# Designing a minibinder against a DUF2829 domain-containing protein

A surface that mixes hydrophobic side chains with polar loops poses a chemical problem: a binder gains by covering the first, but pays for stripping water from the second. This site on a DUF2829 domain-containing protein from Alphaproteobacteria has both. All structures and binding outcomes described here come from computational prediction, and none is measured.

Target sequence: MGMGRKGEDGDTASEDQTVVGPATFGLDFGDALRALKRGERVCRAGWNGKSMWLAKTPGSIVPATAASRTGALLAYVEAESVEEVRILPHIDMRAADGSLVIGWLASQTDMLAEDWMIVPADAA

Starting binder, a helical protein of 79 residues: SRLSIQDRAFLQFLREAVRRIRAAAAQAGGGGSEERYRELMRALFREKPSALRFIEELRRTPLSDDERRFLDDTLRAAQ

Predicted structure:
């Protein structure tokens, strides 16, 4: 059995000045993107729209028969004469009014912000 | 719901941060633990200045007595 304890010396504060606390608030956009890629939801503290958040939708391959209605998927299937369509991953937004916007477009203000945060899974 | 998703996520972050900082300060032992707690709280807000801004905005909304007391206590600790 391996040694149960590595050491009993008290931990000293890191010399690199890392703050103790969860890495879920005050994030930059790079951290927010990493959170999205892990399947977490993110938002900015400074957004005027309350309860707005982003999530990543993974890519998929859907059958052409899924294009039974109007829209871009149907137009693609008809134009390309394919039996299946590859849909690339994308980031989507729950808008302030509760609608879901497929395809969020990052502004430079969002990309340079440092007030990103992770929405906990049970916060609905 | 009374609180937005942002407000709930922030409060969860702050409660967990305080819990961790309290635990770290308790490791200091003896009469220095409260001073260590305040030192670490100041470091947190220095590294995440948007947290102070968020607290100021959140305090202007209807909060429960427990929520308001919690925010006031964290601001006092960071002074």

Each candidate is compared with the parent, the best design so far, and its mutations are dropped unless it becomes the new parent. Mutated positions always belong to the binder. Mutations come in pairs, so their separate effects can only be inferred.

## Helix 1 and the surface around target F25

Candidate 1 changes F to W at position 10 and K to S at position 48. In the parent, F10 rests against target F25, and K48 hydrogen-bonds to that residue's backbone. The pair is predicted to impair binding severely. No reliable bound arrangement emerges, perhaps because the larger ring does not fit, the hydrogen bond is missed, or both.

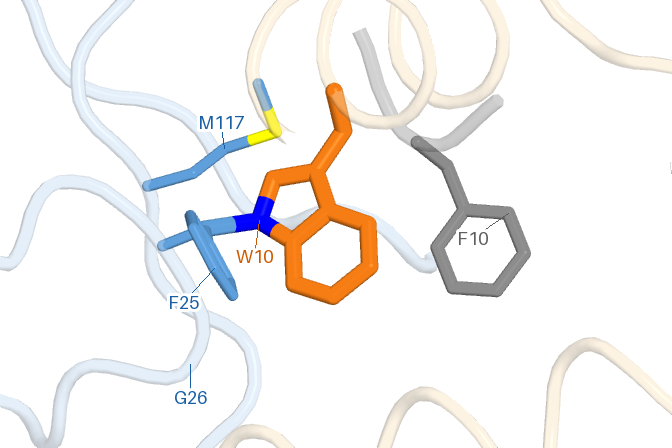
F to W at position 10, with the old side chain in gray, the new one in orange, and target F25, G26 and M117 in blue. Dashes in these pictures mark polar contacts in a single prediction; the discussion ignores those that don't recur across predictions.

Candidate 2 combines I to F at position 5 with F to N at position 13. The isoleucine touches target S51 and V119, and the outgoing phenylalanine touches target P22 and F25. This candidate outperforms in silico and becomes the parent. The binder shifts, F5 adds target W53, and N13 hydrogen-bonds to target T24 and the I118 backbone. A broader ring may cover more hydrophobic surface, while an amide can satisfy polar groups that phenylalanine cannot.

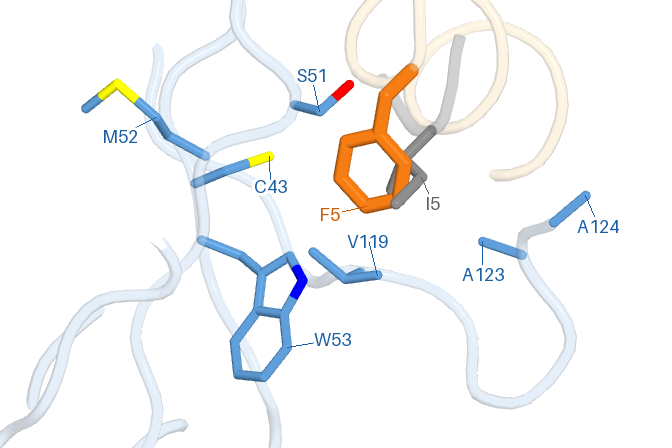
I to F at position 5, near target S51, W53 and V119.

Candidate 3 carries Q to P at position 6 and A to G at position 51. Binder Q6 contacts target W47 and M117 and hydrogen-bonds to the S51 and M52 backbone, while binder A51 touches target F25. Predicted binding diminishes. Proline lies against target G49 and K50 without those hydrogen bonds, and glycine hardly reaches F25. Both residues can also destabilize helices, which may add to the cost.

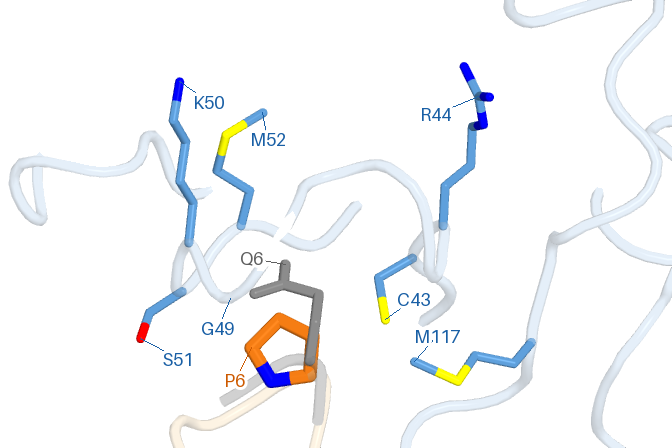
Q to P at position 6, beside target G49, K50, S51 and M52.

In candidate 4, the mutations are N to L at position 13 and A to L at position 24. The asparagine hydrogen-bonds to target T24 and I118, whereas the alanine only grazes target V19 and V20. The result underperforms in silico. Binder L13 touches target T24, F25, M117 and P120, and binder L24 reaches target V19. This packing apparently fails to repay the lost hydrogen bonds and a broken salt bridge between binder R36 and target D16.

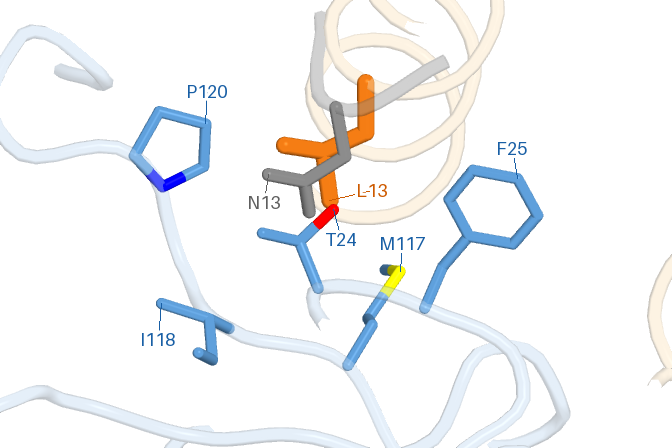
N to L at position 13, among target T24, F25, M117 and P120.

Candidate 5 changes R to L at position 8, where arginine hydrogen-bonds to the target A124 backbone, and A to F at position 51, where alanine meets target F25. It is predicted to diminish binding sharply. Binder L8 has no lasting partner, while F51 spreads over target P22, F25 and G26. The binder shifts and loses contacts with target D16 and V20, suggesting that the ring needs more room than the parent's arrangement allows.

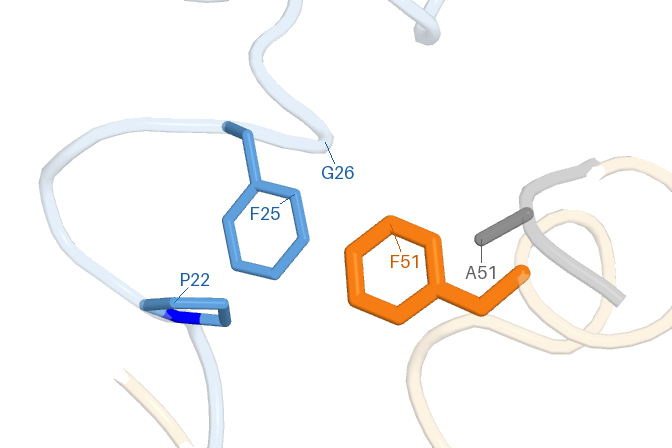
A to F at position 51, facing target P22, F25 and G26.

Candidate 6 pairs N to L at position 13 with F to Y at position 54. The parent's N13 bonds to target T24 and I118, and its F54 touches target A45. These mutations are predicted to impair binding. Tyrosine keeps the A45 contact, but leucine offers only packing, and the shifted binder loses the hydrogen bonds made by Q6. A second setback with leucine points to a preference for polar contacts at position 13.

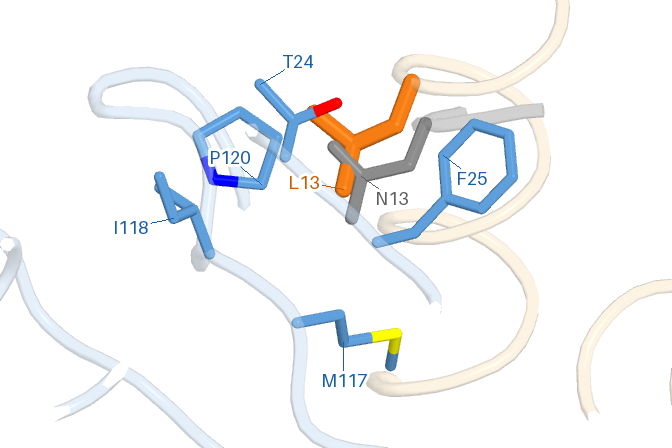
N to L at position 13, with target T24, F25, I118 and P120.

## Target M117 to P120 and the loop around G49

Candidate 7 introduces A to I at position 9 and F to L at position 70. Binder A9 touches target M117, and F70 has no stable target contact. The pair is predicted to boost binding and is carried forward in the new parent. I9 spans target M117, V119 and P120, while L70 stays off the interface. Fuller coverage of this hydrophobic patch is the likely reason, though an indirect effect of L70 remains possible.

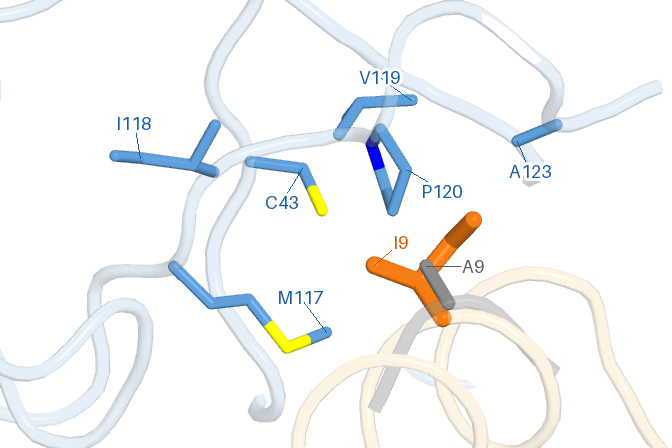
A to I at position 9, alongside target M117, V119 and P120.

Candidate 8 has F to V at position 5 and F to N at position 10. The first ring contacts target S51, W53 and V119, and the second contacts target F25 and M117. In silico, it underperforms by a wide margin. The binder cannot be placed with confidence, plausibly because the two rings supply much of its buried hydrophobic surface.

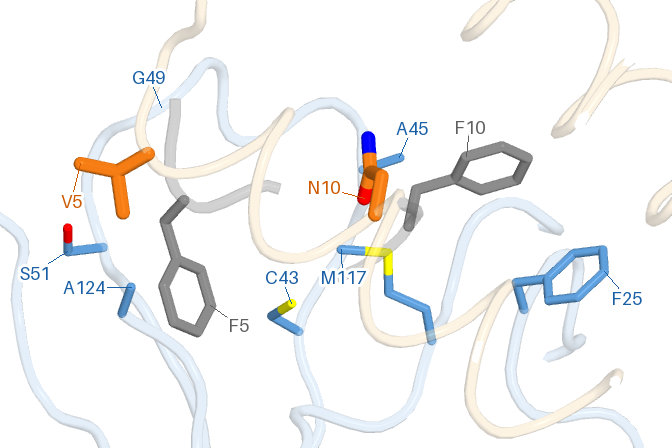
F to V at position 5 and F to N at position 10, with target F25, S51 and M117.

Candidate 9 changes Q to Y at position 6 and F to V at position 10. Binder Q6 now touches target A45, W47, N48 and M117 and bonds to the G49 and M52 backbone, while binder F10 lies on target F25 and M117. Binding is predicted to diminish. Tyrosine retains both hydrogen bonds and valine both partners, so the local contacts explain little. Losses elsewhere, including binder F5 against target W53, may matter.

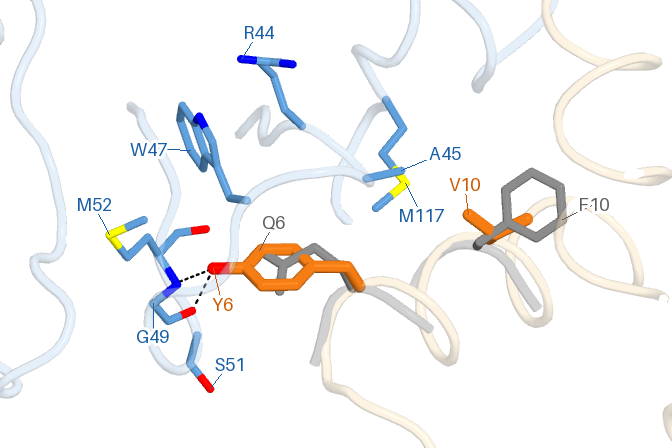
Q to Y at position 6 and F to V at position 10, near target A45, W47, G49 and M117.

Candidate 10 brings Q to E at position 6 and R to E at position 19. The glutamine bonds to the backbone of target G49 and M52, and the arginine has no lasting target partner. The combination is predicted to improve binding, making it the parent. Binder E6 touches target A45, W47 and G49 and bonds to the G49 and S51 backbone, while binder F5 gains target C43. A carboxylate may suit the loop's backbone NH groups, although E19, still out of contact, could contribute through overall charge.

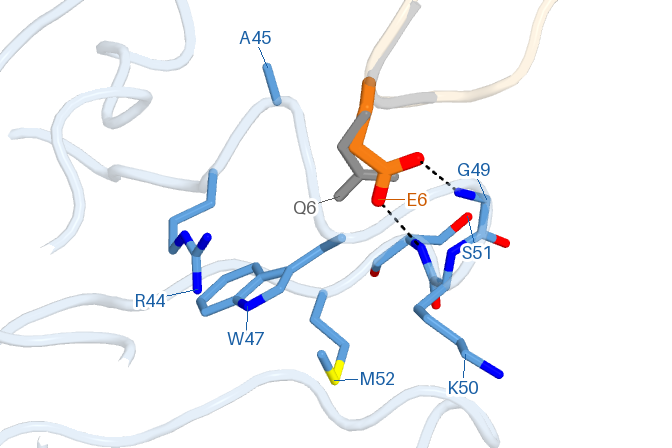
Q to E at position 6, beside target A45, W47, G49 and S51.

## Helix 1, helix 2 and the adjoining loop

Candidate 11 joins F to V at position 10 with R to E at position 46. The phenylalanine bridges target F25 and M117, and the arginine touches target A13. Predicted binding is greatly impaired. Valine reaches only M117, and glutamate just brushes target Q17. Valine is probably too short to replace the ring, and the added negative charge may be unwelcome near an acidic stretch of the target.

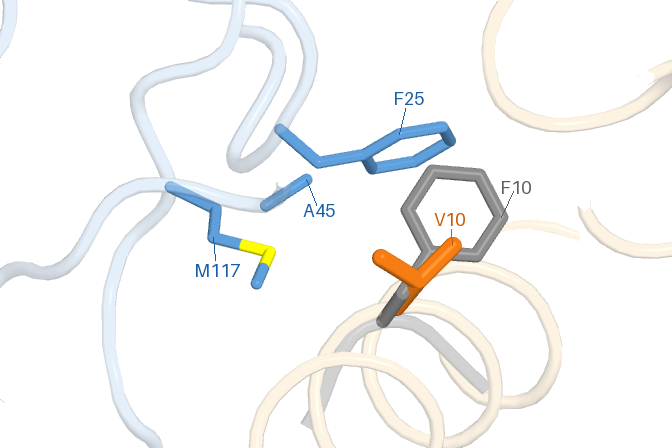
F to V at position 10, with target F25, A45 and M117.

Candidate 12 carries Q to V at position 12 and A to Y at position 43. Binder Q12 touches target P120 and hydrogen-bonds to D122, while binder A43 touches target D16 and bonds through its own backbone to target Q17. Predicted binding is essentially unchanged, so the parent stays. Valine scarcely reaches P120, but tyrosine covers target D16, Q17 and V20. Gain and loss may cancel, or neither position may matter much.

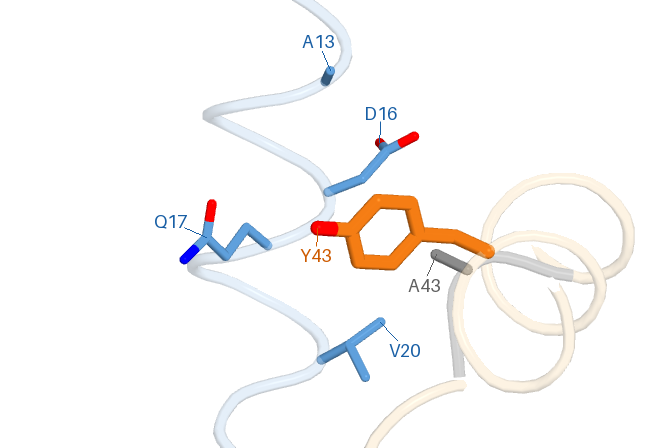
A to Y at position 43, facing target D16, Q17 and V20.

Candidate 13 changes E to H at position 6 and R to P at position 46. The glutamate bonds to the backbone of target G49 and S51, and the arginine meets target A13. It underperforms heavily in silico. Histidine bonds to the target G49 and M52 backbone, while proline makes no lasting contact. Hydrogen bonding alone thus seems insufficient, and the missing carboxylate or a constrained binder loop could be responsible.

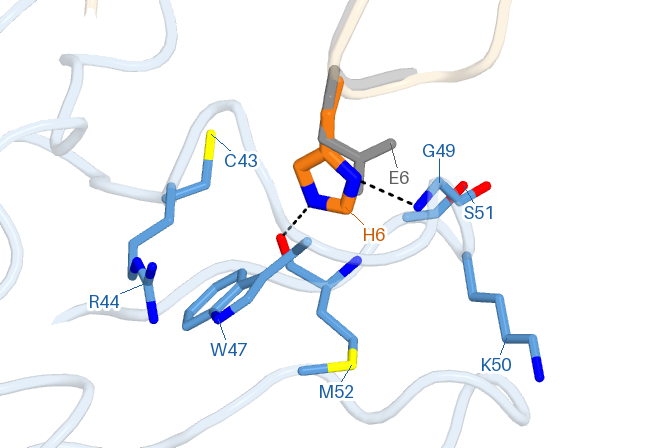
E to H at position 6, among target C43, W47, G49 and M52.

In candidate 14, F to I at position 5 accompanies E to R at position 6. The ring covers target C43, S51, W53 and V119, and the glutamate bonds to target G49 and S51. Together they are predicted to diminish binding. Isoleucine keeps only S51, and arginine bonds to the backbone of target A45 and W47 but sits close to target K50. Reduced packing and repulsion between positive charges are both plausible causes.

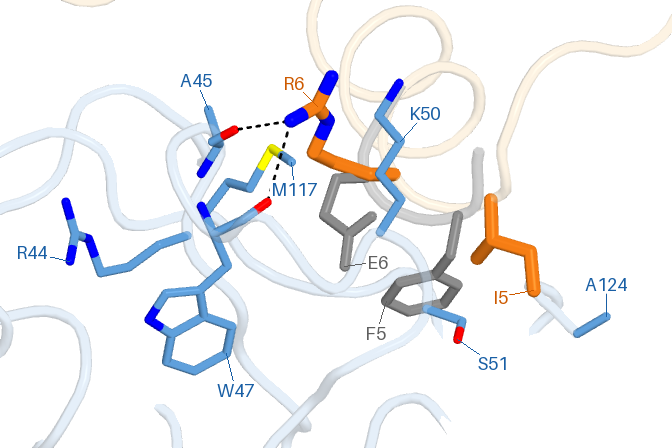
E to R at position 6 and F to I at position 5, near target A45, W47, K50 and S51.

Candidate 15 has E to M at position 6 and L to F at position 40. The parent's E6 bonds to target G49 and S51, and its L40 touches target D16, V19 and V20. This design underperforms in silico. Methionine lies against target C43, A45, W47, M52 and M117 without hydrogen bonds, and both binder F40 and R36 lose contact with target D16. Hydrophobic contact again seems a poor substitute for polar pairing.

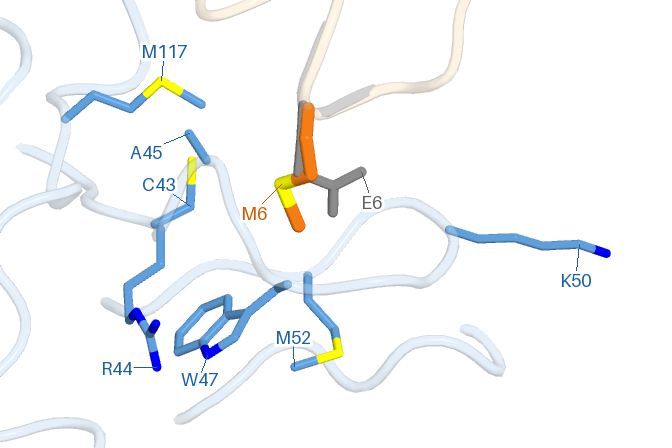
E to M at position 6, with target C43, A45, W47, M52 and M117.

Candidate 16 introduces F to M at position 5 and I to E at position 9. The phenylalanine contacts target C43, S51, W53 and V119, and the isoleucine contacts target M117, V119 and P120. The mutations are predicted to impair binding drastically. No dependable complex forms in the prediction. Burying a carboxylate on a hydrophobic patch is probably costly, especially with the neighboring ring gone.

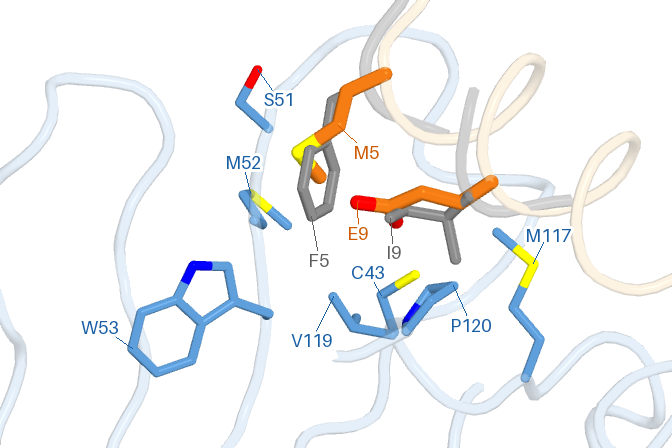
I to E at position 9 and F to M at position 5, beside target W53, M117, V119 and P120.

Candidate 17 changes E to P at position 6 and L to I at position 44. The glutamate bonds to target G49 and S51, and the leucine rests on target V20 and F25. Modelled binding diminishes. Proline touches only target A45, and isoleucine just grazes V20. Proline's side chain cannot hydrogen-bond, and isoleucine's branching near the backbone may shorten its reach.

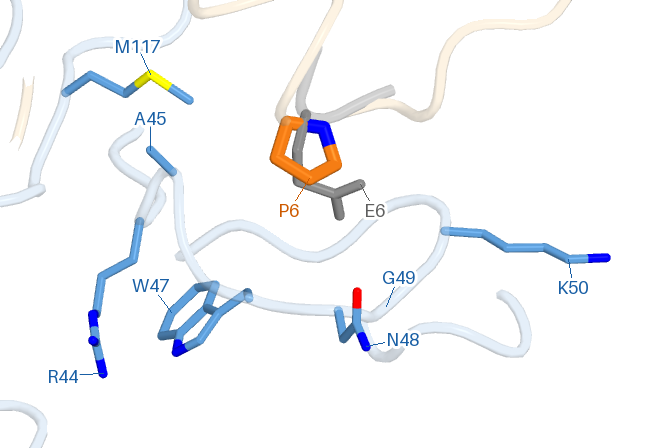
E to P at position 6, near target A45, W47 and G49.

Candidate 18 combines I to L at position 9 with F to L at position 10. Binder I9 covers target M117, V119 and P120, and binder F10 covers target F25 and M117. It strongly underperforms the parent in silico. L9 loses P120, L10 keeps both partners, and binder F5 loses target C43 and V119. Since both replacements remain hydrophobic, shape appears to matter here too.

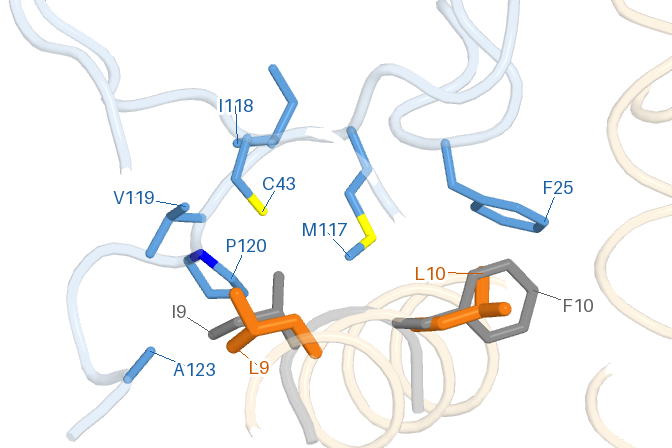
I to L at position 9 and F to L at position 10, with target F25, M117, V119 and P120.

## The whole interface

Candidate 10 is the best design overall and far outperforms the starting binder in silico. It carries I to F at position 5, Q to E at position 6, A to I at position 9, F to N at position 13, R to E at position 19 and F to L at position 70.

Final sequence: SRLSFEDRIFLQNLREAVERIRAAAAQAGGGGSEERYRELMRALFREKPSALRFIEELRRTPLSDDERRLLDDTLRAAQ

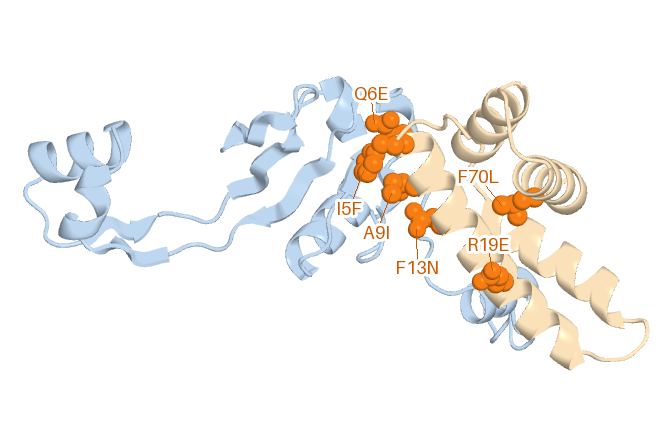
The final complex, with the target in pale blue, the binder in pale orange, and side chains that differ from the start as orange spheres.

The predictions favor a binder whose helix 1 alternates fitted hydrophobic groups with polar ones. The hydrophobic positions call for phenylalanine at 5 against target W53 and V119, isoleucine at 9 across target M117, V119 and P120, and phenylalanine at 10 against target F25 and M117. The polar positions call for glutamate at 6, bonding to the backbone of target G49 and S51, and asparagine at 13, bonding to target T24 and the I118 backbone. In support, the favored design keeps leucines at 40 and 44 on target V20, arginine at 36 paired with target D16, and a small alanine at 51 beside target F25.

With the caution that no mutation is tested alone, the predictions disfavor replacing binder F10, putting charge at position 9, placing a bulky ring at 51, and using proline or a positive charge at 6. They also disfavor trading the hydrogen bonds at 6 and 13 for extra hydrophobic contact.